Interviewer: The target is the RNA-binding protein KhpA from Chloroflexota: MAETSDRNEEDTRDFSDEDGSPVDAMREMIEYIARALASNPDNVSVTDEGDGDHIFLRLSVDDEDKGKVIGRNGRVAQSMRSLLRVAAVKTDTRVSLEID

The starting nanobody, numbered sequentially along its chain, is: QVQLVETGGGLVQTGGSLRLSCKASGRVSSLRAMGWFRQAPGKERDFVAKIGLRDGSTTYADSVKGRFTISRDNASNMVYLLMNNLKPEDTAVYYCAATQSFVLNPYNPSLYQYWGQGTQVTVSS

In silico complex, binder last:
Amino acid sequence: MAETSDRNEEDTRDFSDEDGSPVDAMREMIEYIARALASNPDNVSVTDEGDGDHIFLRLSVDDEDKGKVIGRNGRVAQSMRSLLRVAAVKTDTRVSLEID
Amino acid sequence: QVQLVETGGGLVQTGGSLRLSCKASGRVSSLRAMGWFRQAPGKERDFVAKIGLRDGSTTYADSVKGRFTISRDNASNMVYLLMNNLKPEDTAVYYCAATQSFVLNPYNPSLYQYWGQGTQVTVSS
């Protein structure tokens, strides 16, 4: 029997469910990239909000790392947004990335 | 998207024990870590303990090591803090916190996006 919920148990999901959703994949991708670029990877976080039609990702880094994740002329941030846009096409969703 | 509710606080004598519980609801499968912070009057929130929800790894503040145990029940979406050998300096409001991110610096409250309302623990002399 699968660990996943049946039709009537969507509200009983638990911590161990790997939800595999496109939103989780997008968040993890940005998290991975930002940690690879940051001097303080331990203080990187990425969260998501919004509904199934529009996903808002928020990347938070230390002040000294903001320039690294934005890049000269915004090129790094634009690259991350391009990757998100391509990933979002597969699921017919809109995604926005905000860098705090 | 995630709600956290703490229970189990109360008044206890020095040397006593309490177990705090935190129930997570909503989009809980996205959570990577949960933990406990505490705040005494006039002080900042201080880290107490963190547990990784996927790997079960734990981290404790030095002031509580050996006395407190954080644990989880993933099937019920509960995280617990068992507090033994309580001291008056443990008196505080205890907050459950959660994050969608893997937490490498558990002392940083900014890495946690979701917070409960807190439960009071009072340790009397």

Designer: Every structure and binding effect here is computed rather than measured.

Interviewer: In the binder's CDR3, Asn108 hydrogen-bonds to the target's Asn43. I only have budget for mutants that improve binding. Does N108D qualify?

Designer: It doesn't; predicted binding is flat. Aspartate makes no lasting contact with the target, so the bond to Asn43 seems dispensable, at least when the replacement is of similar size. Asn108 stays.

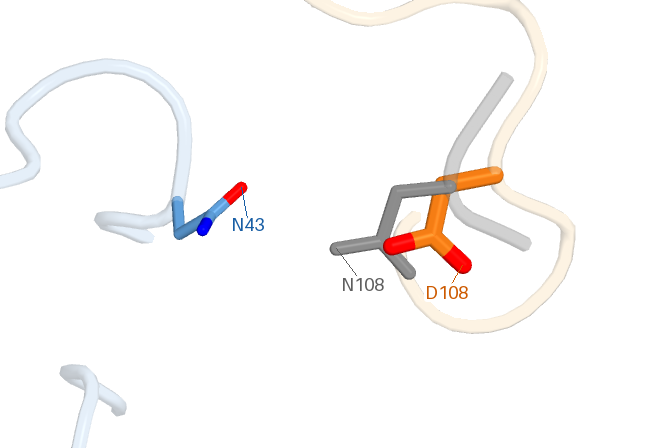
N108D beside target Asn43, with the old side chain gray, the new one orange and target residues blue. Here and below, any dashes link polar atoms that lie close in one sampled model; some don't hold up in repeat predictions, and the text doesn't count them.

Interviewer: Ser101, also in CDR3, rests against the target's Ser45 and hydrogen-bonds to the backbone of Val46. With S101Y, would the binder hold on more firmly?

Designer: No, less firmly, by the prediction. The mutant has no reliable placement on the target. Serine sits close against a target strand, where a tyrosine ring may not fit.

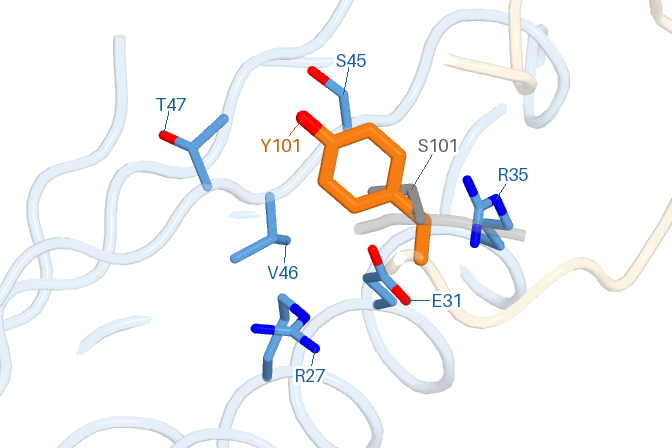
S101Y with target Arg27, Glu31, Arg35 and Ser45 to Thr47.

Interviewer: Ser30 in CDR1 only grazes the target's Asp19 and Arg27. Could S30H cost the binder some grip?

Designer: Yes, the predicted grip loosens, and the binding arrangement becomes uncertain. Such light contacts explain little, though histidine may be too bulky here.

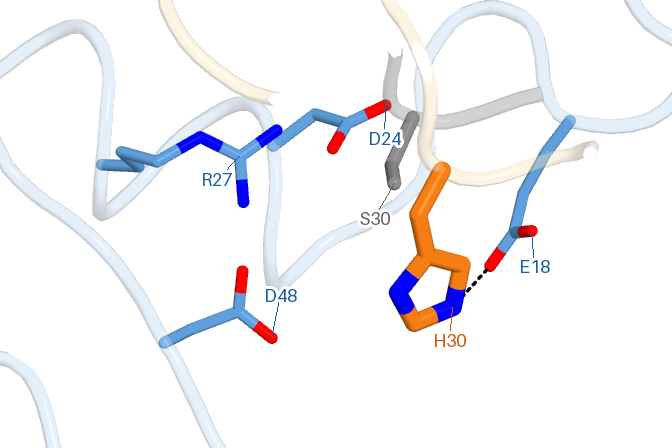
S30H with target Glu18, Asp24, Arg27 and Asp48.

Interviewer: Leu111 in CDR3 lies against the target's Asn43. Should L111S be avoided?

Designer: Yes, predicted binding drops, with no dependable model of the complex. Serine is small and polar, so it probably cannot supply the surface that leucine lays against Asn43.

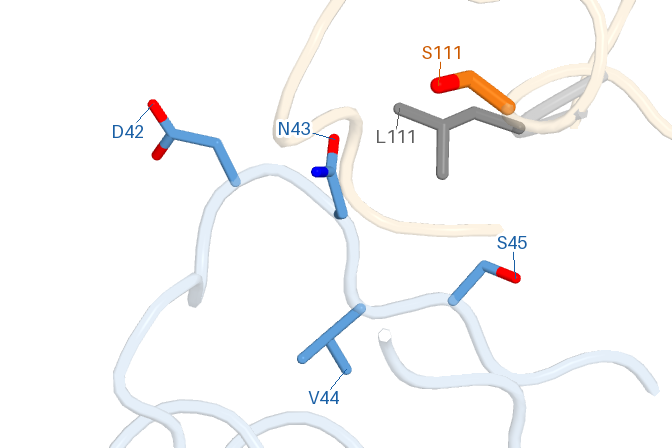
L111S laid onto the earlier design's pose, with target Asp42 to Ser45.

Interviewer: Asn105 in CDR3 leans on the target's Asp42 and hydrogen-bonds to Asn43. Gain, loss or no change from N105Q?

Designer: A predicted loss, and the binder's position is left in doubt. Glutamine keeps the amide but holds it one carbon farther out, which suggests that reach matters beside this target loop.

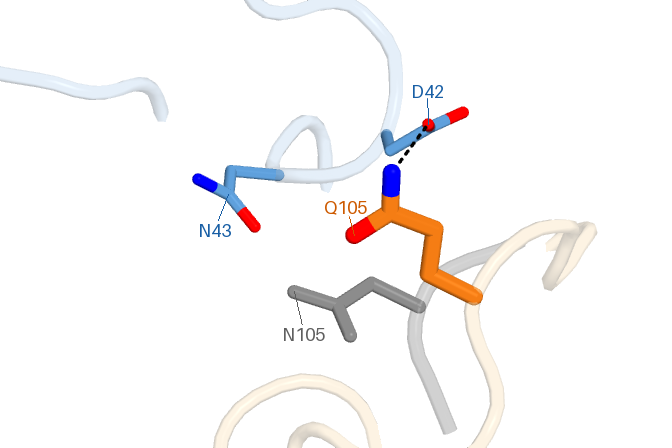
N105Q with target Asp42 and Asn43.

Interviewer: Leu31 in CDR1 just brushes the target's Phe15. How would you characterise the outcome of L31W?

Designer: Impaired binding is predicted, with no convincing fit to the target. Aromatic rings can stack well, but several binder residues already surround Phe15, and tryptophan may crowd them.

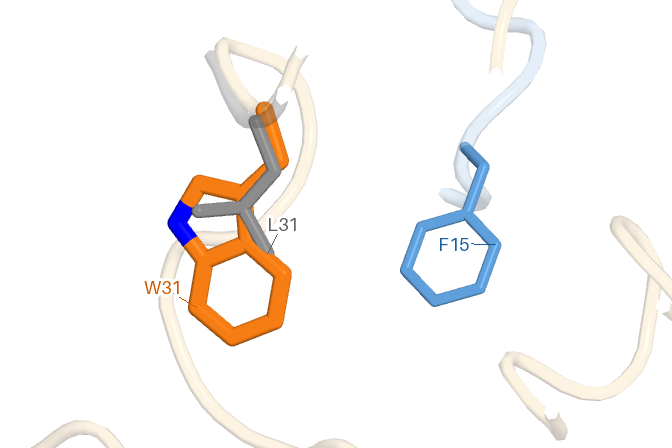
L31W with target Phe15.

Interviewer: Back to binder Ser101, against the target's Ser45 and Val46. Does S101Q earn a place in my budget?

Designer: It doesn't; computed binding goes down, and the complex is poorly defined. Glutamine can hydrogen-bond as serine does, so its extra length is the likelier problem.

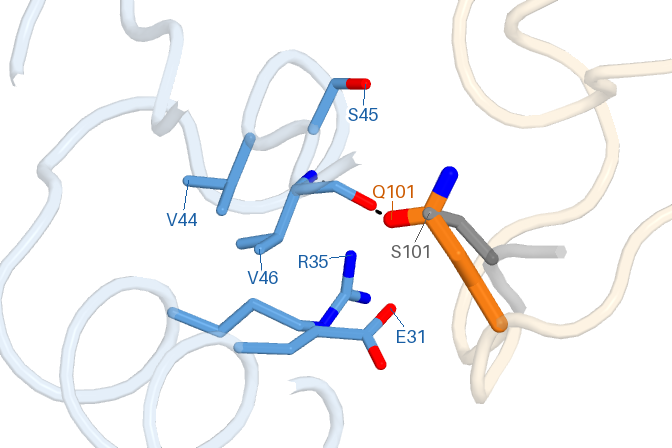
S101Q with target Glu31, Arg35 and Val44 to Val46.

Interviewer: Would N105R, replacing the asparagine that meets the target's Asp42 and Asn43, give a firmer hold?

Designer: No, a weaker one is expected, and no trustworthy arrangement emerges. Arginine could in principle pair with Asp42, but its long side chain probably fits badly where the short amide sits.

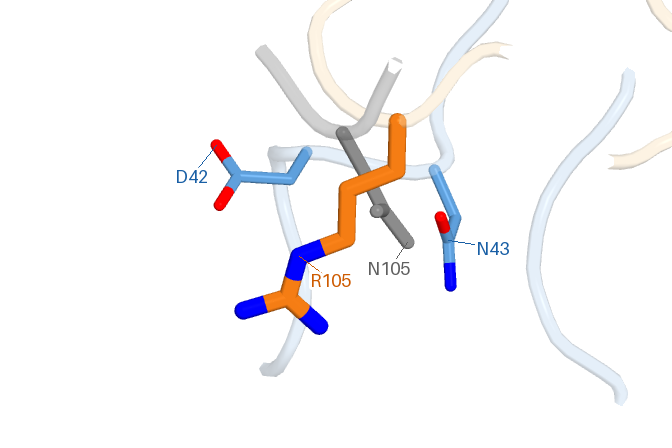
N105R with target Asp42 and Asn43.

Interviewer: Could N108H, at the binder asparagine bonded to the target's Asn43, loosen the grip?

Designer: Yes, it loosens in the prediction, leaving the placement unsure. Aspartate gives up that bond without penalty, so I suspect histidine's larger ring more than any lost bond.

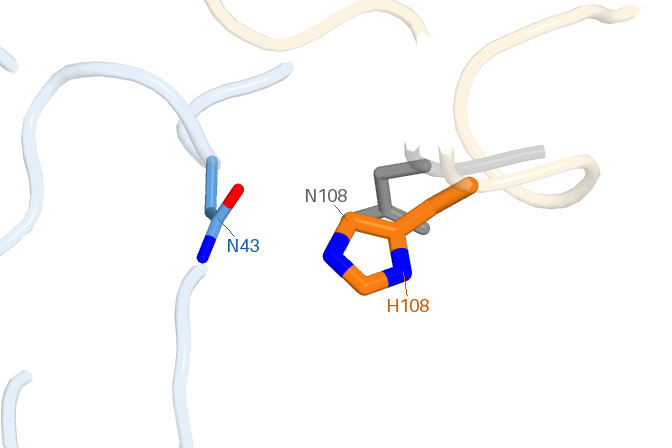
N108H with target Asn43.

Interviewer: The binder's Arg32, in CDR1, sits near the target's Arg27, positive beside positive. Is R32D one to avoid?

Designer: Yes, modelled binding drops, and the mutant finds no clear position. Reversing the charge should end that repulsion, but the target's Glu28 and Glu31 are also nearby, and they may repel an aspartate.

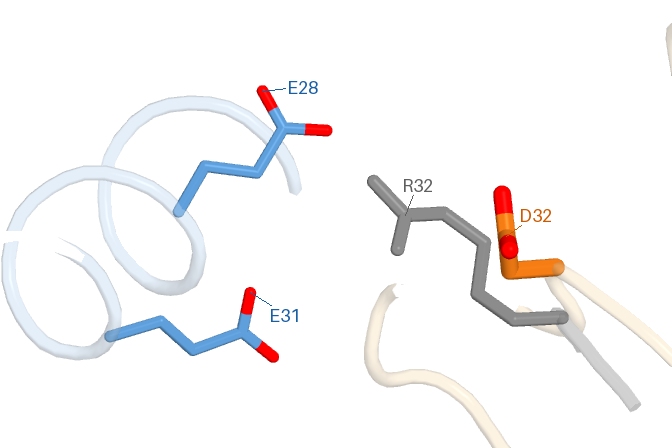
R32D with target Glu28 and Glu31.

Interviewer: N105K puts lysine where the binder's asparagine touches the target's Asp42 and Asn43. Gain, loss or no change?

Designer: Loss, as computed, again without a credible complex. Neutral glutamine also loses, so length or shape looks a better explanation than charge.

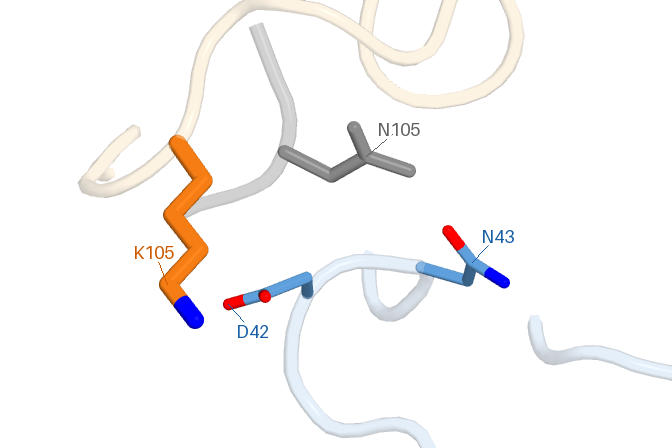
N105K with target Asp42 and Asn43.

Interviewer: The binder's own Arg27, in CDR1, forms salt bridges with the target's Asp19 and Asp48. What is the binding outcome of R27H?

Designer: Predicted binding is impaired, and where the binder sits is unclear. Histidine is shorter and mostly uncharged, so it is unlikely to sustain those bridges.

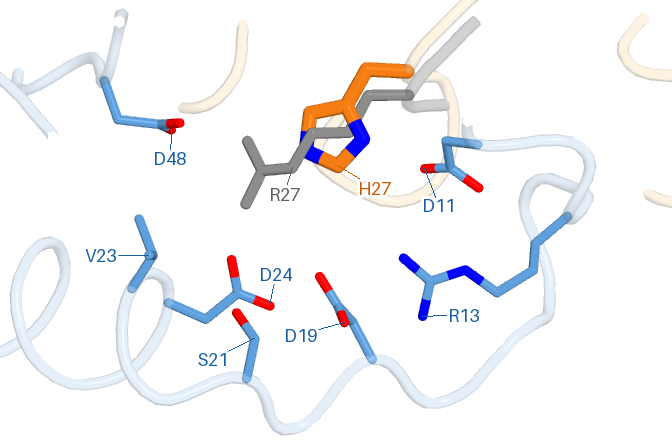
R27H on the binder, with target residues including Asp19, Asp24 and Asp48.

Interviewer: S101R replaces the serine lying along the target's Ser45 and Val46. Does it qualify as an improvement?

Designer: It doesn't; expected binding falls, with no settled arrangement. Aromatic, amide and charged replacements all lose here, and all are larger than serine, which points to a tight space.

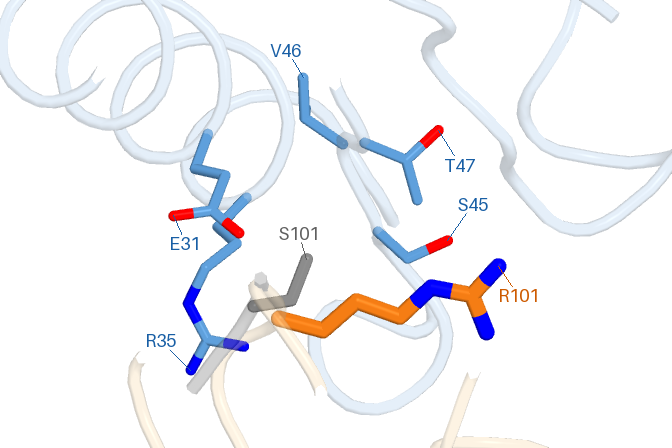
S101R with target Glu31, Arg35 and Ser45 to Thr47.

Interviewer: Phe102 in CDR3 hydrogen-bonds through its backbone to Glu31 and Arg35 on a target helix. Would the binder hold more firmly with F102G?

Designer: Yes, more firmly, according to the prediction. Glycine keeps those backbone bonds, and the binder's Arg32 no longer sits close to the target's Arg27. The ring apparently contributes little, and removing it may let the loop settle better against the charged helix. F102G joins the running best.

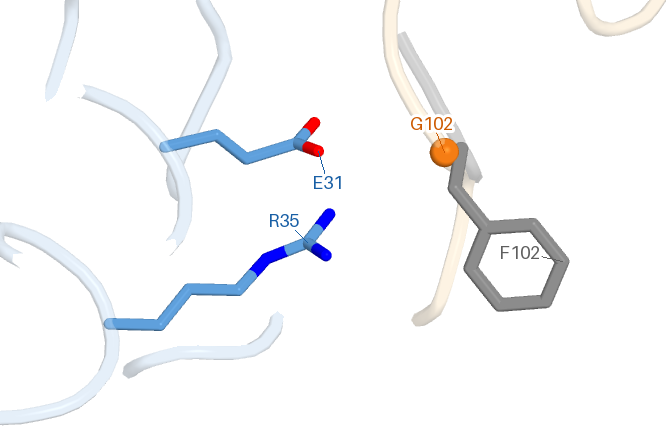
F102G with target Glu31 and Arg35.

Interviewer: On that background, Ala33 in CDR1 has no regular contact with the target. Could A33V cost some grip?

Designer: No, the predicted grip tightens greatly. Valine makes no steady contact either, but others appear. The binder's Arg54 gains a salt bridge to target Asp24, Ser101 nestles against target Val46, and Asn105 forms a backbone-to-backbone hydrogen bond with target Asp42. I infer an indirect effect, with valine perhaps filling space within the nanobody and bracing its loops. The running best now carries F102G+A33V.

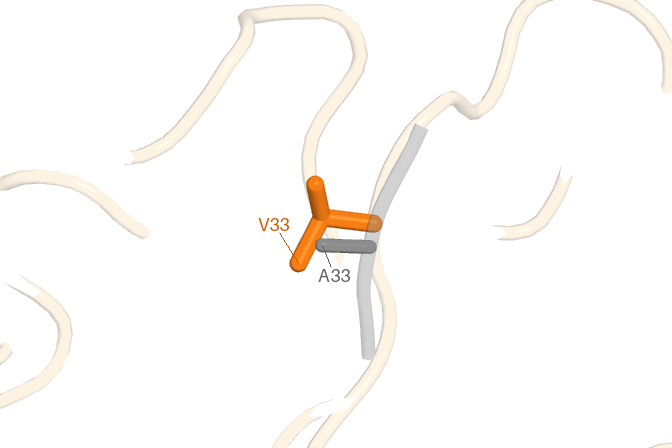
A33V, with no target residue close enough to be drawn.

Interviewer: Binder Leu111 still rests on the target's Asn43. Should L111S be avoided on this running best?

Designer: Yes, predicted binding drops steeply, and the complex can no longer be modelled with confidence. Serine loses on both backgrounds, so leucine's bulk probably supports this contact or the shape of CDR3.

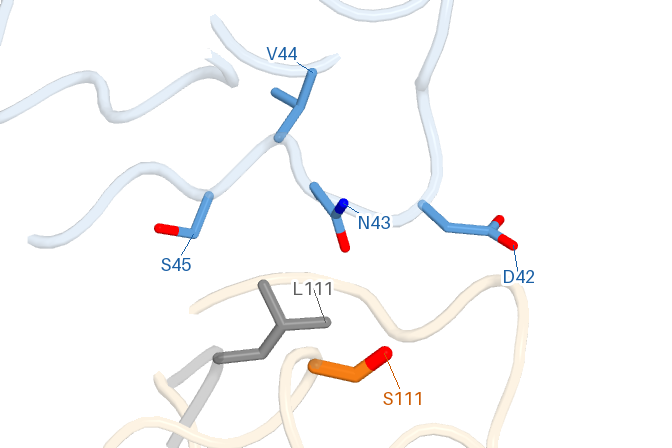
L111S with target Asp42 to Ser45.

Interviewer: Binder Asn105 now lies against the target's Asp42, bonds to it backbone to backbone, and hydrogen-bonds to Asn43. Gain, loss or no change from N105Y?

Designer: A large predicted loss. Tyrosine still touches Asp42, but both kinds of hydrogen bond disappear. The binder's Ser101 stops nestling against target Val46, while its Ser29 picks up target Asp17. The ring seems to shift the binder, consistent with the other oversized replacements here.

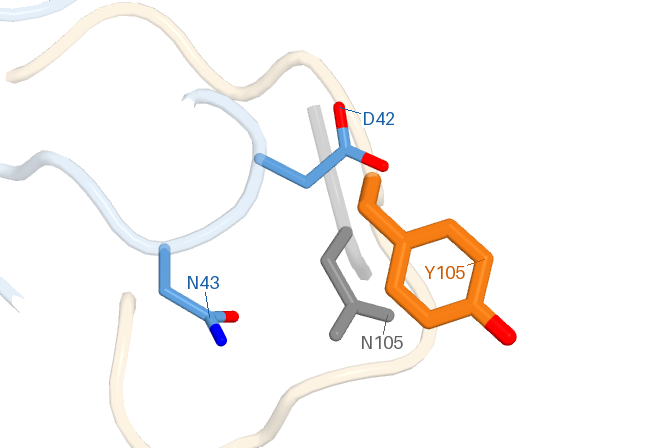
N105Y with target Asp42 and Asn43.

Interviewer: Val103 in CDR3 makes only glancing contact with the target's Arg35. How do you characterise V103I?

Designer: As impaired binding, in the prediction. Isoleucine skims Arg35 much as valine does, so the contacts don't explain the decline. Valine stays.

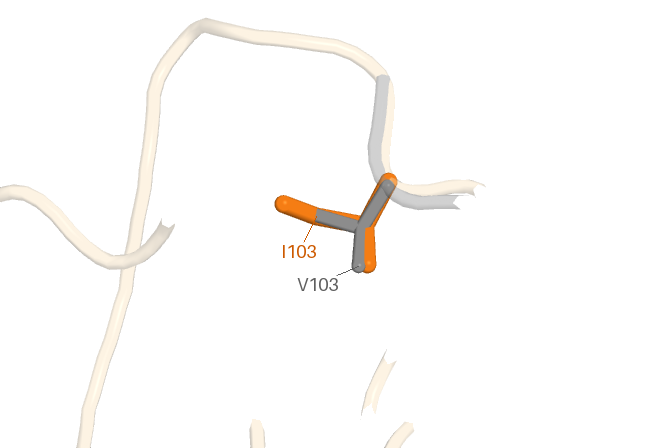
V103I, with no target residue near enough to be drawn.

Interviewer: Binder Gly102 bonds through its backbone to the target's Glu31 and Arg35. Does G102N qualify for my budget?

Designer: It doesn't; computed binding is about level. Asparagine keeps the same backbone bonds, so glycine's special flexibility seems unnecessary, and the earlier gain more likely comes from shedding the large, nonpolar ring. Glycine stays.

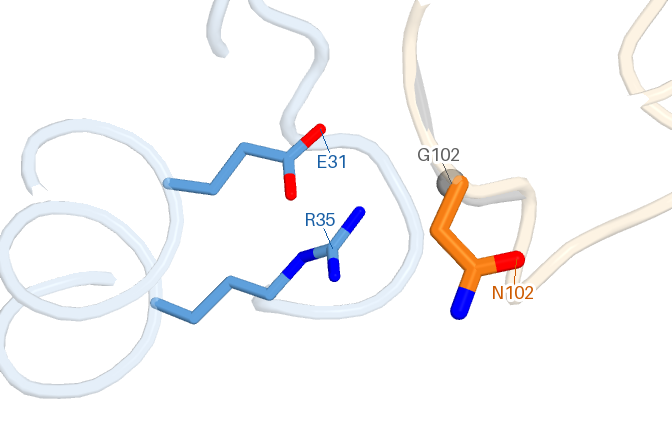
G102N with target Glu31 and Arg35.

Interviewer: Which design comes out best overall?

Designer: The one with F102G+A33V. Its predicted binding is far better than the starting design's, though its modelled interface is only moderately certain. Its sequence is: QVQLVETGGGLVQTGGSLRLSCKASGRVSSLRVMGWFRQAPGKERDFVAKIGLRDGSTTYADSVKGRFTISRDNASNMVYLLMNNLKPEDTAVYYCAATQSGVLNPYNPSLYQYWGQGTQVTVSS

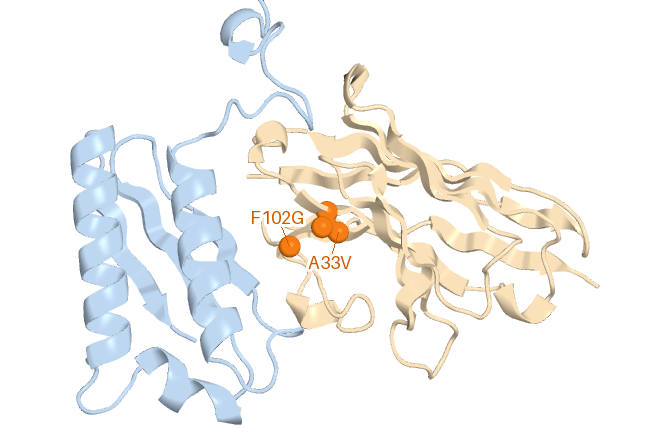
The whole final complex, with the target pale blue, the binder pale orange and side chains that differ from the start as orange spheres.

Interviewer: What does this target want from a binder?

Designer: The predictions favor a CDR3 that fits closely along the target's loop and strand from Asp42 to Asp48. That means a small serine at binder position 101, a short amide at 105 and leucine's bulk at 111, with Gln100 hydrogen-bonding to target Asp48. Position 102 meets the target's Glu31 and Arg35 through its backbone, and glycine or asparagine suits it better than phenylalanine. Position 108 accepts asparagine or aspartate.

Elsewhere, the target's Phe15 is surrounded by the binder's Ala24, Val28, Met34, Leu53, Asn74 and Asn77, a largely nonpolar cradle that these mutants leave untested. Binder arginines meet the target's acids: Arg27 pairs with Asp48, Arg32 with Glu31, and Arg54 with Asp24 and Glu28, although the binder's Arg27 and Arg54 also lie near the target's positive Arg27. Behind the interface, valine is favored over alanine at binder position 33, probably as support for the loops.

The predictions argue against the larger side chains tried at binder positions 30, 31, 101, 103, 105 and 108, against shrinking Leu111 to serine, and against giving up the positive charge at 27 or reversing it at 32.